The binder, a nanobody, covered a mostly helical surface of an anti-sigma-factor antagonist from Rhodospirillales, where hydrophobic side chains lay beside histidine, arginine and aspartate. All structures and effects here were computed, with each outcome decided by a predicted interface score rather than an experiment.

Target: MECTSQAIGGDLIFTLSGRMTFKDHKQFRNVLQDVSKNVYQRAIFDLNRLEFIDSFGVGMLLIVKDAAETRSKSVVLRKPQGQVEHMVQIAKLAKLFTVE

Starting nanobody: QVQLQESGGGLVQAGGSLRLSCAVSGITGPIDILYWYRQAPGKQRELVAIILSYGITGYADSAKGRFTISRDNTKNTVYLQMDNLKPEDTAVYYCNAYIDVEDYWGQGTQVTVSS

Here is the predicted structure of the unmutated complex.
């Protein structure tokens, strides 16, 4: 998985690409640090280029959601495609996240 | 201060089972990620298993189907059930906790699997 971040206005935007699995646990810790330590209003996960996510990847997103919401921030999942969109539907993530 | 204490290691014959425990103390919040790592003599430390605060797990290929990671959040304890042990599983096993963006390590427990 590759992950880059950018702050634009009140949005902290994480752009994900490749495959999000348990092998990415160290990169995920960097995301968790950014969500926990930075100033923002919304954390946005841009999934447009993410090709694959498994249940571990979903679990990592849930941990980030909890960290952000503990700090009164919101989390948005943006533009899931293909298999990732299917996983978002199966795991019913629209009940937990704003999906755009 | 956060402390991790492993237990449950020992000597076991090939095909046998062991259950490792790691008690985490000195915390004031949730533990985001718990890991088991191992290090065999002359080798680099390698990941064995991960468990997230939501109970979702991940396993290295060498552990799949034989090892089960679990956690008891009321006791702040993580477990590693190791079944069908092989001599290749001989190593020092370490627990690692990621809490509030900081790493904490135990001292390790020796597992020795005889043929």
């Amino acid at each position: 998985m590759e992950c880059t971040s950018q702050a634009i206005g009140g949005d902290l935007i994480f752009t994900l690409s490749g495959r999000m699995t348990f092998k990415d646990h160290k990169q995920f810790r960097n995301v968790l640090q950014d969500v926990s330590k930075n100033v923002y209003q919304r954390a946005i996960f841009d999934l447009n280029r993410l090709e694959f996510i498994d249940s571990f990847g979903v679990g990592m997103l849930l941990i980030v959601k909890d960290a952000a919401e503990t700090r009164s921030k919101s989390v948005v999942l943006r533009k899931p495609q293909g298999q990732v969109e299917h996983m978002v539907q199966i795991a019913k993530l629209a009940k937990l996240f704003t999906v755009e | 201060q956060v402390q991790l204490q492993e237990s449950g290691g020992g000597l076991v014959q090939a095909g046998g089972s062991l259950r490792l425990s790691c008690a985490v103390s000195g915390i004031t919040g949730p533990i985001d990620i718990l890991y088991w790592y191992r290090q065999a003599p002359g080798k680099q430390r390698e990941l064995v298993a991960i468990i997230l605060s939501y109970g979702i797990t991940g396993y290295a290929d060498s552990a799949k189907g034989r090892f089960t990671i679990s956690r008891d959040n009321t006791k702040n304890t993580v477990y590693l059930q190791m079944d069908n042990l092989k001599p290749e599983d001989t190593a020092v096993y370490y627990c690692n906790a990621y809490i509030d963006v900081e790493d904490y390590w135990g001292q390790g427990t020796q597992v020795t699997v005889s043929s």

Numbering runs sequentially along each chain, not by an antibody scheme.

## Trial 1: CDR2 and CDR3

L52V/N96I/D103E changed the binder's Leu52, which lay against target Phe56, Gly59 and Ile63, along with Asn96 and Asp103, which respectively grazed and salt-bridged target Arg29. Predicted affinity decreased sharply. No reliable binding mode emerged, perhaps because valine fell short of the hydrophobic patch or glutamate misplaced the charge.

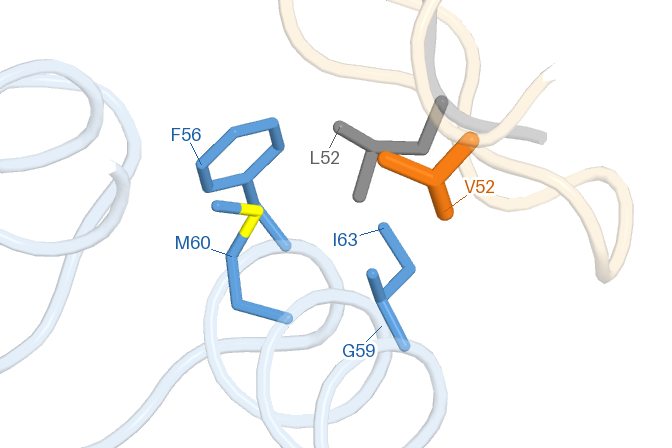
L52V beside target Phe56, Gly59, Met60 and Ile63, with the old side chain gray, the new one orange and target residues blue. Each close-up shows one of several predicted models, with close polar atoms joined by dashes; a bond that most other predictions lack is treated as absent in the text.

## Trial 2: Two tyrosines and a leucine

Y35N/L52M/Y54N replaced the binder's Leu52 and two tyrosines. Tyr35 had hydrogen-bonded to target His25, while Tyr54 had touched target Leu62 and Ile63 and bonded to Asp66. The swaps were expected to hurt badly. The complex could not be modelled with confidence, plausibly because asparagine lacks tyrosine's reach and packing surface.

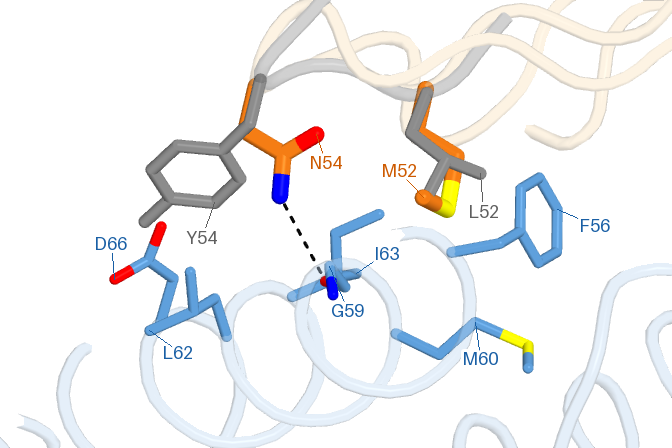
L52M and Y54N with target Phe56, Gly59, Leu62, Ile63 and Asp66.

## Trial 3: Positions 57, 59 and 98

In T57P/Y59M/Y98N, the first two binder positions had only brushed the target, whereas Tyr98 had rested on target Arg29 and Leu32 and bonded to the Arg29 backbone. This variant was inferior by the score. Asn98 hardly reached either residue, and binder Tyr35 lost target His25, suggesting that the Tyr98 ring helped seat the surrounding interface.

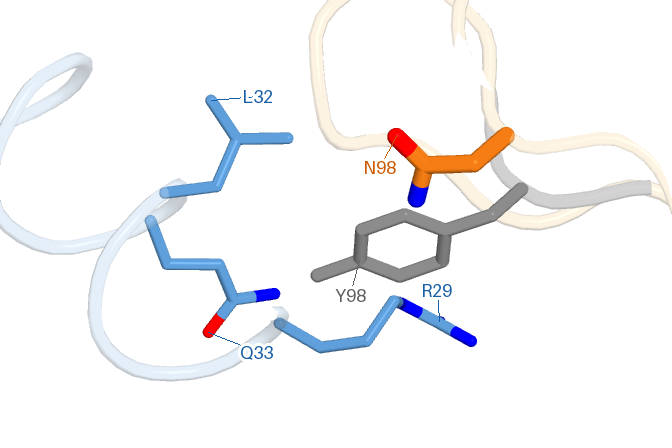
Y98N with target Arg29, Leu32 and Gln33.

## Trial 4: Moving acidic groups

Y35D/L52D/D103T altered the binder's contacts with target His25, the Phe56 patch and Arg29, respectively. It was predicted to be severely damaging. No dependable pose remained. Burying aspartate against hydrophobic residues is costly, and threonine cannot form a salt bridge, so either could have contributed.

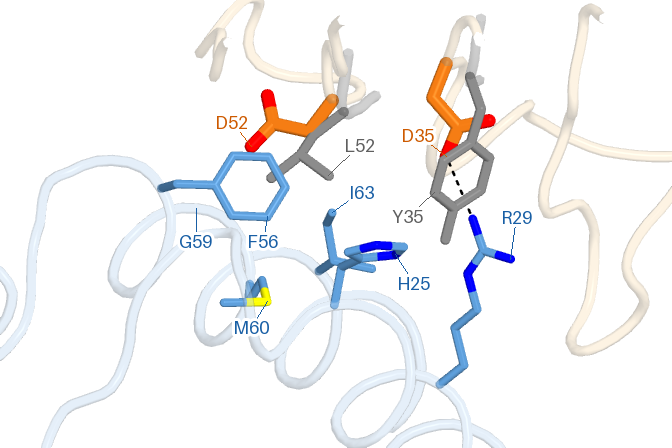
L52D and Y35D with target His25, Arg29, Phe56 and Ile63.

## Trial 5: Three aliphatic contacts

L52K/I56F/V101L replaced the binder's Leu52 on the hydrophobic patch, Ile56 on target Ser55 and Phe56, and Val101 on target Leu32 and Gln33. A large loss of affinity was expected. The binder's placement became uncertain, possibly because lysine brought charge to a nonpolar surface while the larger neighbours crowded it.

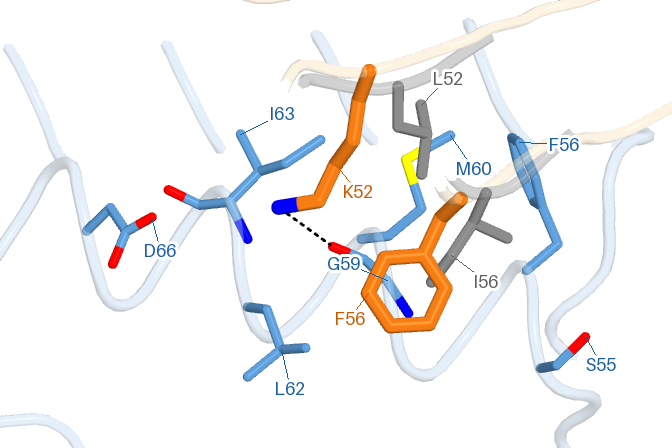
L52K and I56F with target Ser55, Phe56, Gly59 and Ile63.

## Trial 6: CDR1 and the end of CDR2

I33T/G58R/Y59G changed the binder's Ile33, which had leaned on target Arg29, and Gly58 and Tyr59, both just within reach of target Phe22. Predicted affinity fell steeply. Arg58 gained packing on target Phe22 and Phe56, but Thr33 only skimmed Ile63, Gly59 of the binder made no lasting contact, and Tyr35 lost its bond to target His25. The added packing apparently could not offset these losses.

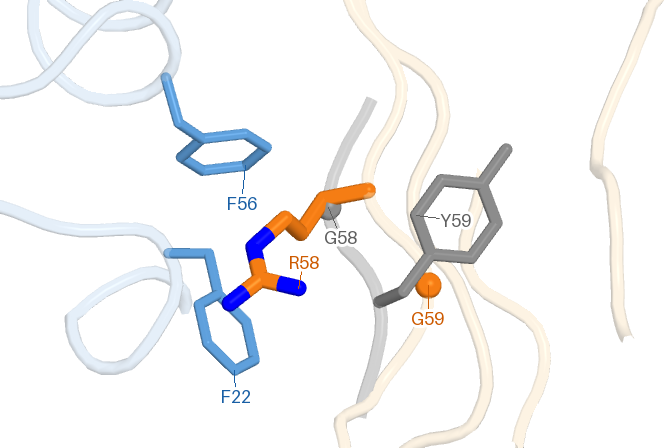
G58R and Y59G with target Phe22 and Phe56.

## Trial 7: Positions 52 and 55

L52I/G55N exchanged the binder's Leu52, on target Phe56, Gly59 and Ile63, for its isomer and gave a side chain to position 55, which had no steady contact. The pair was expected to enhance affinity and became the best design so far. Ile52 kept those partners and added target Met60, although binder Tyr54 lost its contacts and Asn55 made none. Isoleucine may have fitted the patch better, or Asn55 may have reshaped the loop.

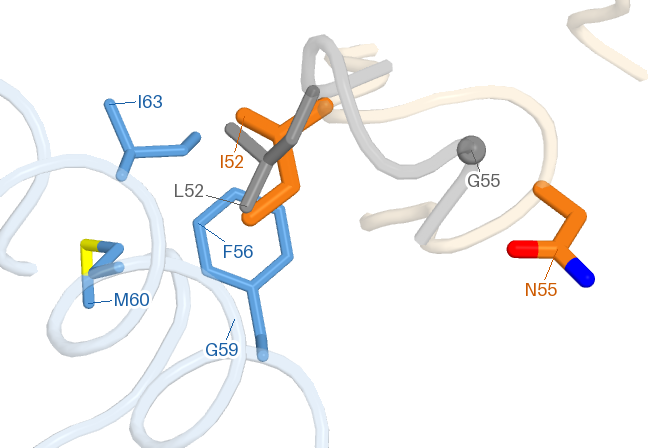
L52I and G55N with target Phe56, Gly59, Met60 and Ile63.

## Trial 8: Peripheral loop positions

G29S/N55G/E102R changed three binder residues without steady target contacts. It was predicted to reduce affinity. The new residues made none either, but binder Tyr54 regained its original partners and Ile52 lost target Met60. That reversal suggested position 55 influenced CDR2's shape, though the contacts did not establish what caused the decline.

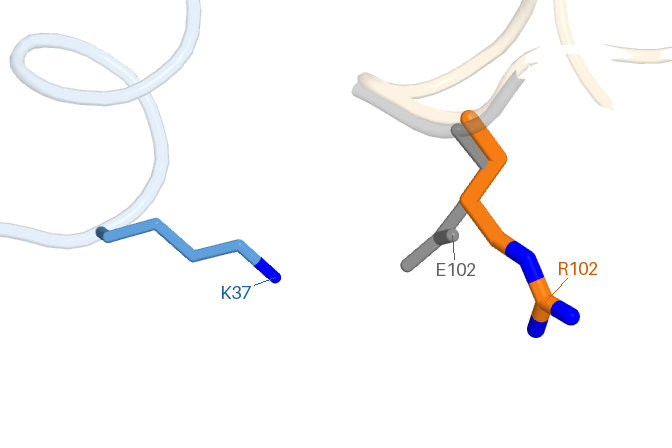
E102R with target Lys37.

## Trial 9: Positions 35, 56 and 59

Y35R/I56S/Y59G replaced the binder's Tyr35, now bonded to both target His25 and Arg29, Ile56 on target Phe56, and Tyr59 near target Phe22. By the score it was far inferior. No convincing complex formed. Arginine may have been repelled by target Arg29, while serine and glycine offered little hydrophobic surface.

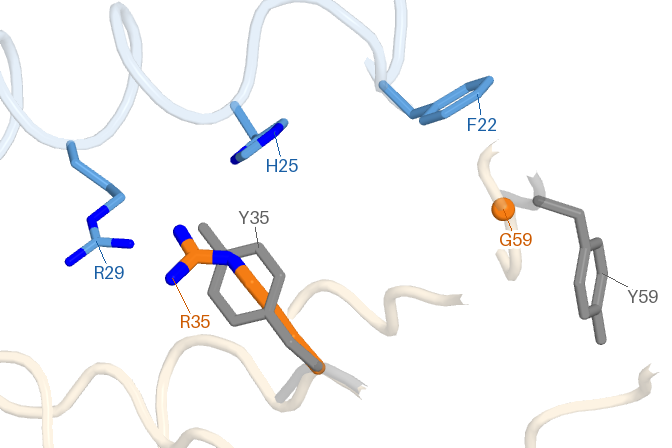
Y35R and Y59G, laid onto the earlier design's pose, with target Phe22, His25 and Arg29.

## Trial 10: Two isoleucines

I33N/I52F changed the binder's Ile33, against target Phe28 and Arg29, and Ile52, on the hydrophobic patch. The swaps were expected to reduce affinity greatly. Phe52 retained the same partners, but Asn33 merely grazed target Ile63 and binder Tyr35 came away from target His25. As with threonine earlier, a polar residue at 33 seemed unsuitable, though the bulkier Phe52 could also have shifted the binder.

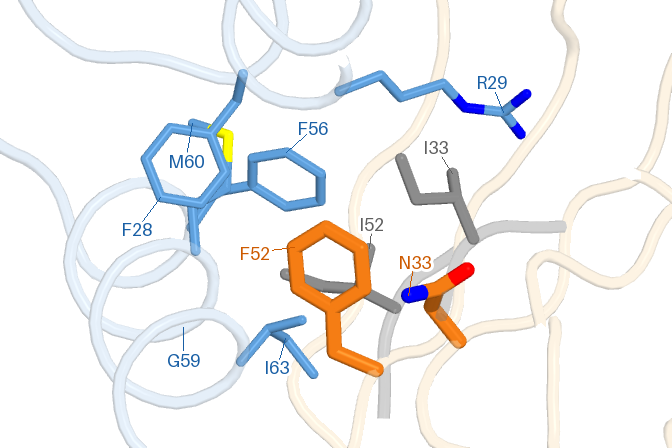
I52F and I33N with target Phe28, Arg29, Phe56 and Ile63.

## Trial 11: Positions 33, 53 and 54

I33F/S53V/Y54L replaced the binder's Ile33, on target Phe28 and Arg29, and Ser53 and Tyr54, neither then in steady contact. Predicted affinity increased, making this the best design so far. Phe33 reached target His25, Leu32, Phe56 and Met60, Val53 covered target Gly59, and Leu54 brushed target Leu62. Broader nonpolar packing probably outweighed the loss of binder Ile52's contact with target Met60 and Tyr98's backbone bond.

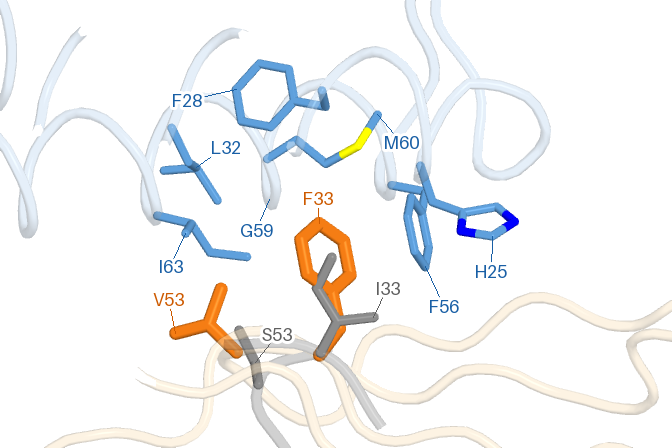
I33F and S53V with target His25, Leu32, Phe56, Gly59 and Met60.

## Trial 12: Positions 35 and 52

Y35R/I52Y changed the binder's Tyr35, bonded to target His25 and Arg29, and Ile52, over target Phe56, Gly59 and Ile63. The combination was predicted to be highly damaging. It yielded no trustworthy pose, consistent with charge repulsion at 35, excess bulk at 52, or both.

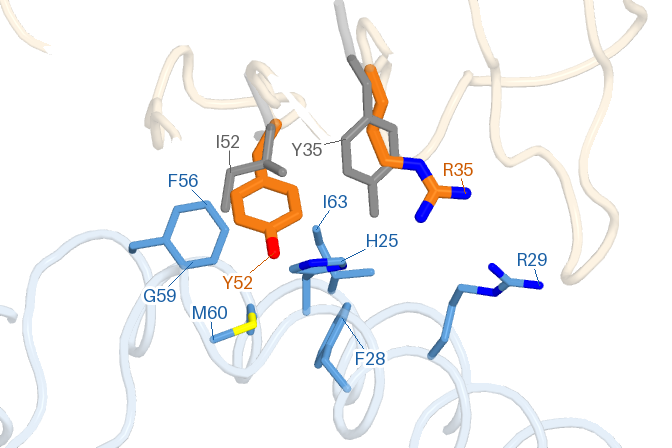
I52Y and Y35R with target His25, Arg29, Phe56 and Ile63.

## Trial 13: Position 52 and polar CDR3 residues

I52L/N96P/D100G restored the binder's original leucine on the hydrophobic patch and replaced Asn96, now bonded to target Arg29, and Asp100, salt-bridged to target Arg71. Predicted affinity dropped substantially. Leu52 kept the same partners, but both polar interactions vanished and binder Val53 left target Gly59. Those losses were likely contributors, and proline may also have distorted CDR3.

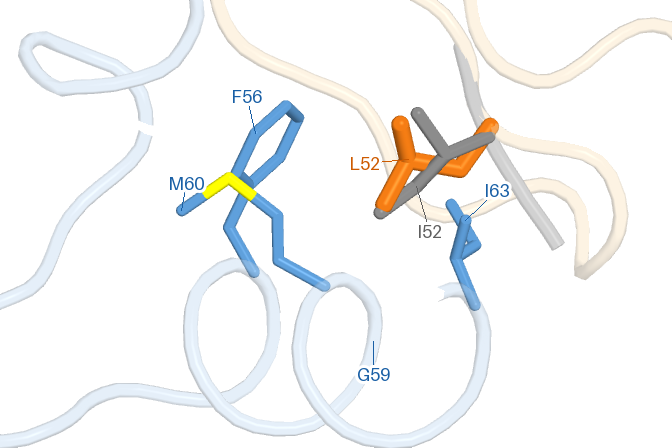
I52L with target Phe56, Gly59, Met60 and Ile63.

## Trial 14: Tyrosines and Ile56

Y35F/I56L/Y59D changed the binder's Tyr35 on target His25 and Arg29, Ile56 on target Ser55 and Phe56, and Tyr59 beside target Phe22. It was expected to hurt severely. The binding mode was left unresolved. Removing the Tyr35 hydroxyl, or placing an acid near target Phe22, might have been responsible.

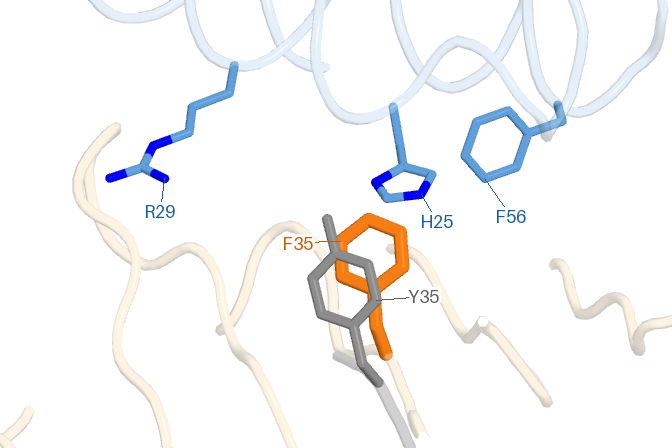
Y35F with target His25, Arg29 and Phe56.

## Trial 15: Positions 33, 52 and 100

F33W/I52L/D100Y altered the binder's Phe33 and Ile52, both against target Phe56, and Asp100, paired with target Arg71. The variant scored as markedly inferior. Trp33 traded target Leu32 and Phe56 for Arg29 and Ile63, suggesting it was too large for the same seat. As in trial 13, Leu52 kept its partners while the Arg71 salt bridge and binder Val53's packing disappeared.

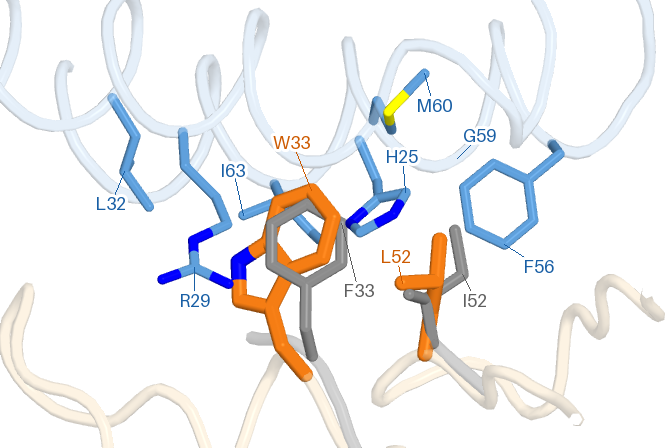
F33W and I52L with target His25, Arg29, Leu32, Phe56, Met60 and Ile63.

## Trial 16: CDR2 and Val101

I52V/L54W/V101D replaced the binder's Ile52 on the hydrophobic patch, Leu54 near target Leu62, and Val101 on target Leu32 and Gln33. A steep fall in affinity was predicted. As with the earlier Val52 variant, no firm pose was found. Valine may have been too short, and aspartate was a poor chemical match for target Leu32.

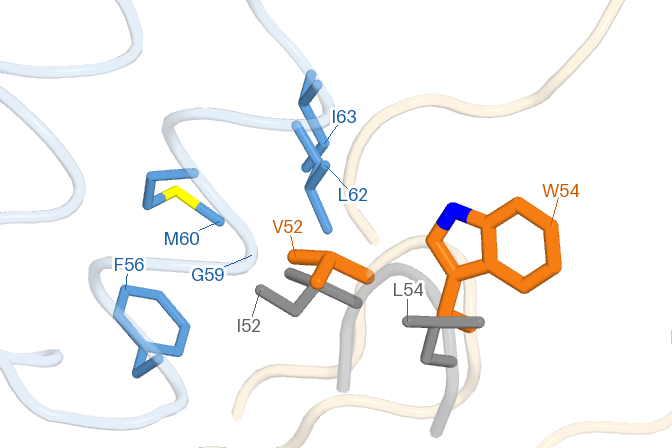
I52V and L54W with target Phe56, Gly59, Leu62 and Ile63.

## Trial 17: Along CDR2

V53A/G58A/Y59F changed the binder's Val53, on target Gly59, and Gly58 and Tyr59, which lightly touched target Phe22. Predicted affinity decreased. Ala58 packed against target Phe22 and Phe56 and binder Tyr98 recovered its backbone bond, but Ala53 lost contact. Valine's reach may have mattered, or position 58 may have needed glycine's flexibility.

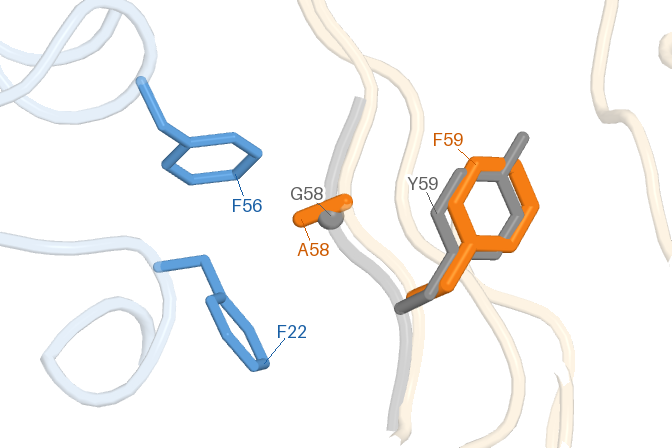
G58A and Y59F with target Phe22 and Phe56.

## Trial 18: A hydroxyl and a methyl

Y35F/G58A removed the hydroxyl linking binder Tyr35 to target His25 and Arg29 and added a methyl near target Phe22 and Phe56. The pair was expected to reduce affinity sharply. Phe35 still packed but made neither hydrogen bond, and binder Phe33 lost target His25. Since G58A had accompanied a smaller decline in trial 17, the missing hydroxyl was the likelier main cause.

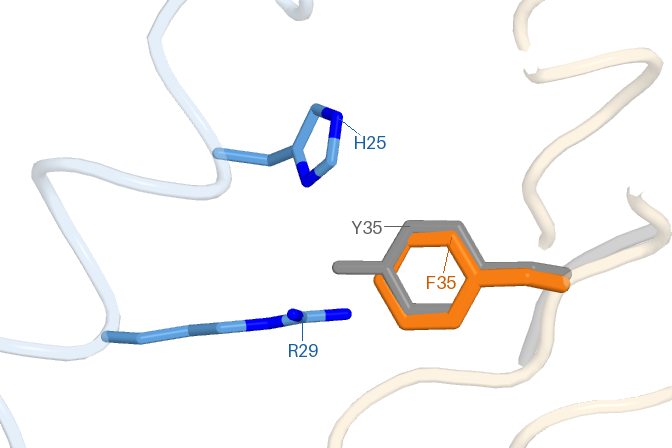
Y35F with target His25 and Arg29.

## The resulting design

The best design overall came from trial 11 and carried I33F/L52I/S53V/Y54L/G55N. Its interface was confidently modelled, and its predicted affinity was far above that of the start.

Final nanobody: QVQLQESGGGLVQAGGSLRLSCAVSGITGPIDFLYWYRQAPGKQRELVAIIIVLNITGYADSAKGRFTISRDNTKNTVYLQMDNLKPEDTAVYYCNAYIDVEDYWGQGTQVTVSS

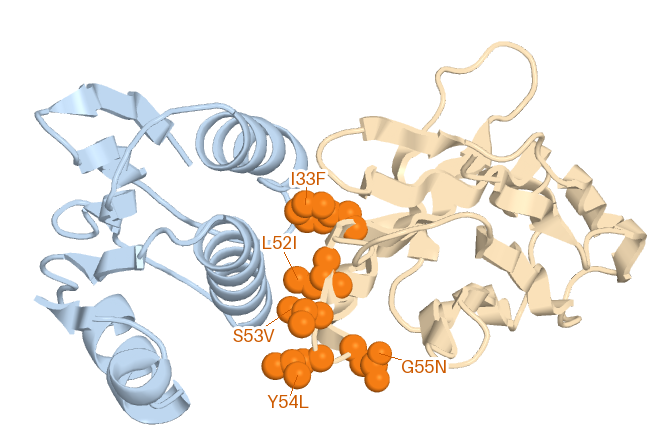
The final complex, with the target pale blue, the binder pale orange and side chains that differ from the start as orange spheres.

The predictions favored close hydrophobic packing around target Phe56, Gly59, Met60 and Ile63, supplied by binder Phe33, Ile50, Ile52, Val53 and Ile56. Binder Tyr98 and Val101 covered target Leu32. They also favored polar partners for the target's His25 and arginines: binder Tyr35, with its hydroxyl, for His25 and Arg29, Asn96 and Asp103 for Arg29, and Asp100 for Arg71.

They disfavored variants with small polar residues or tryptophan at binder position 33, any tested replacement of Tyr35, charged, aromatic or shorter residues at 52, or loss of either salt-bridging aspartate. Extra packing at 58 never came with a predicted gain. Because every trial combined swaps, each preference for a single position remains an inference.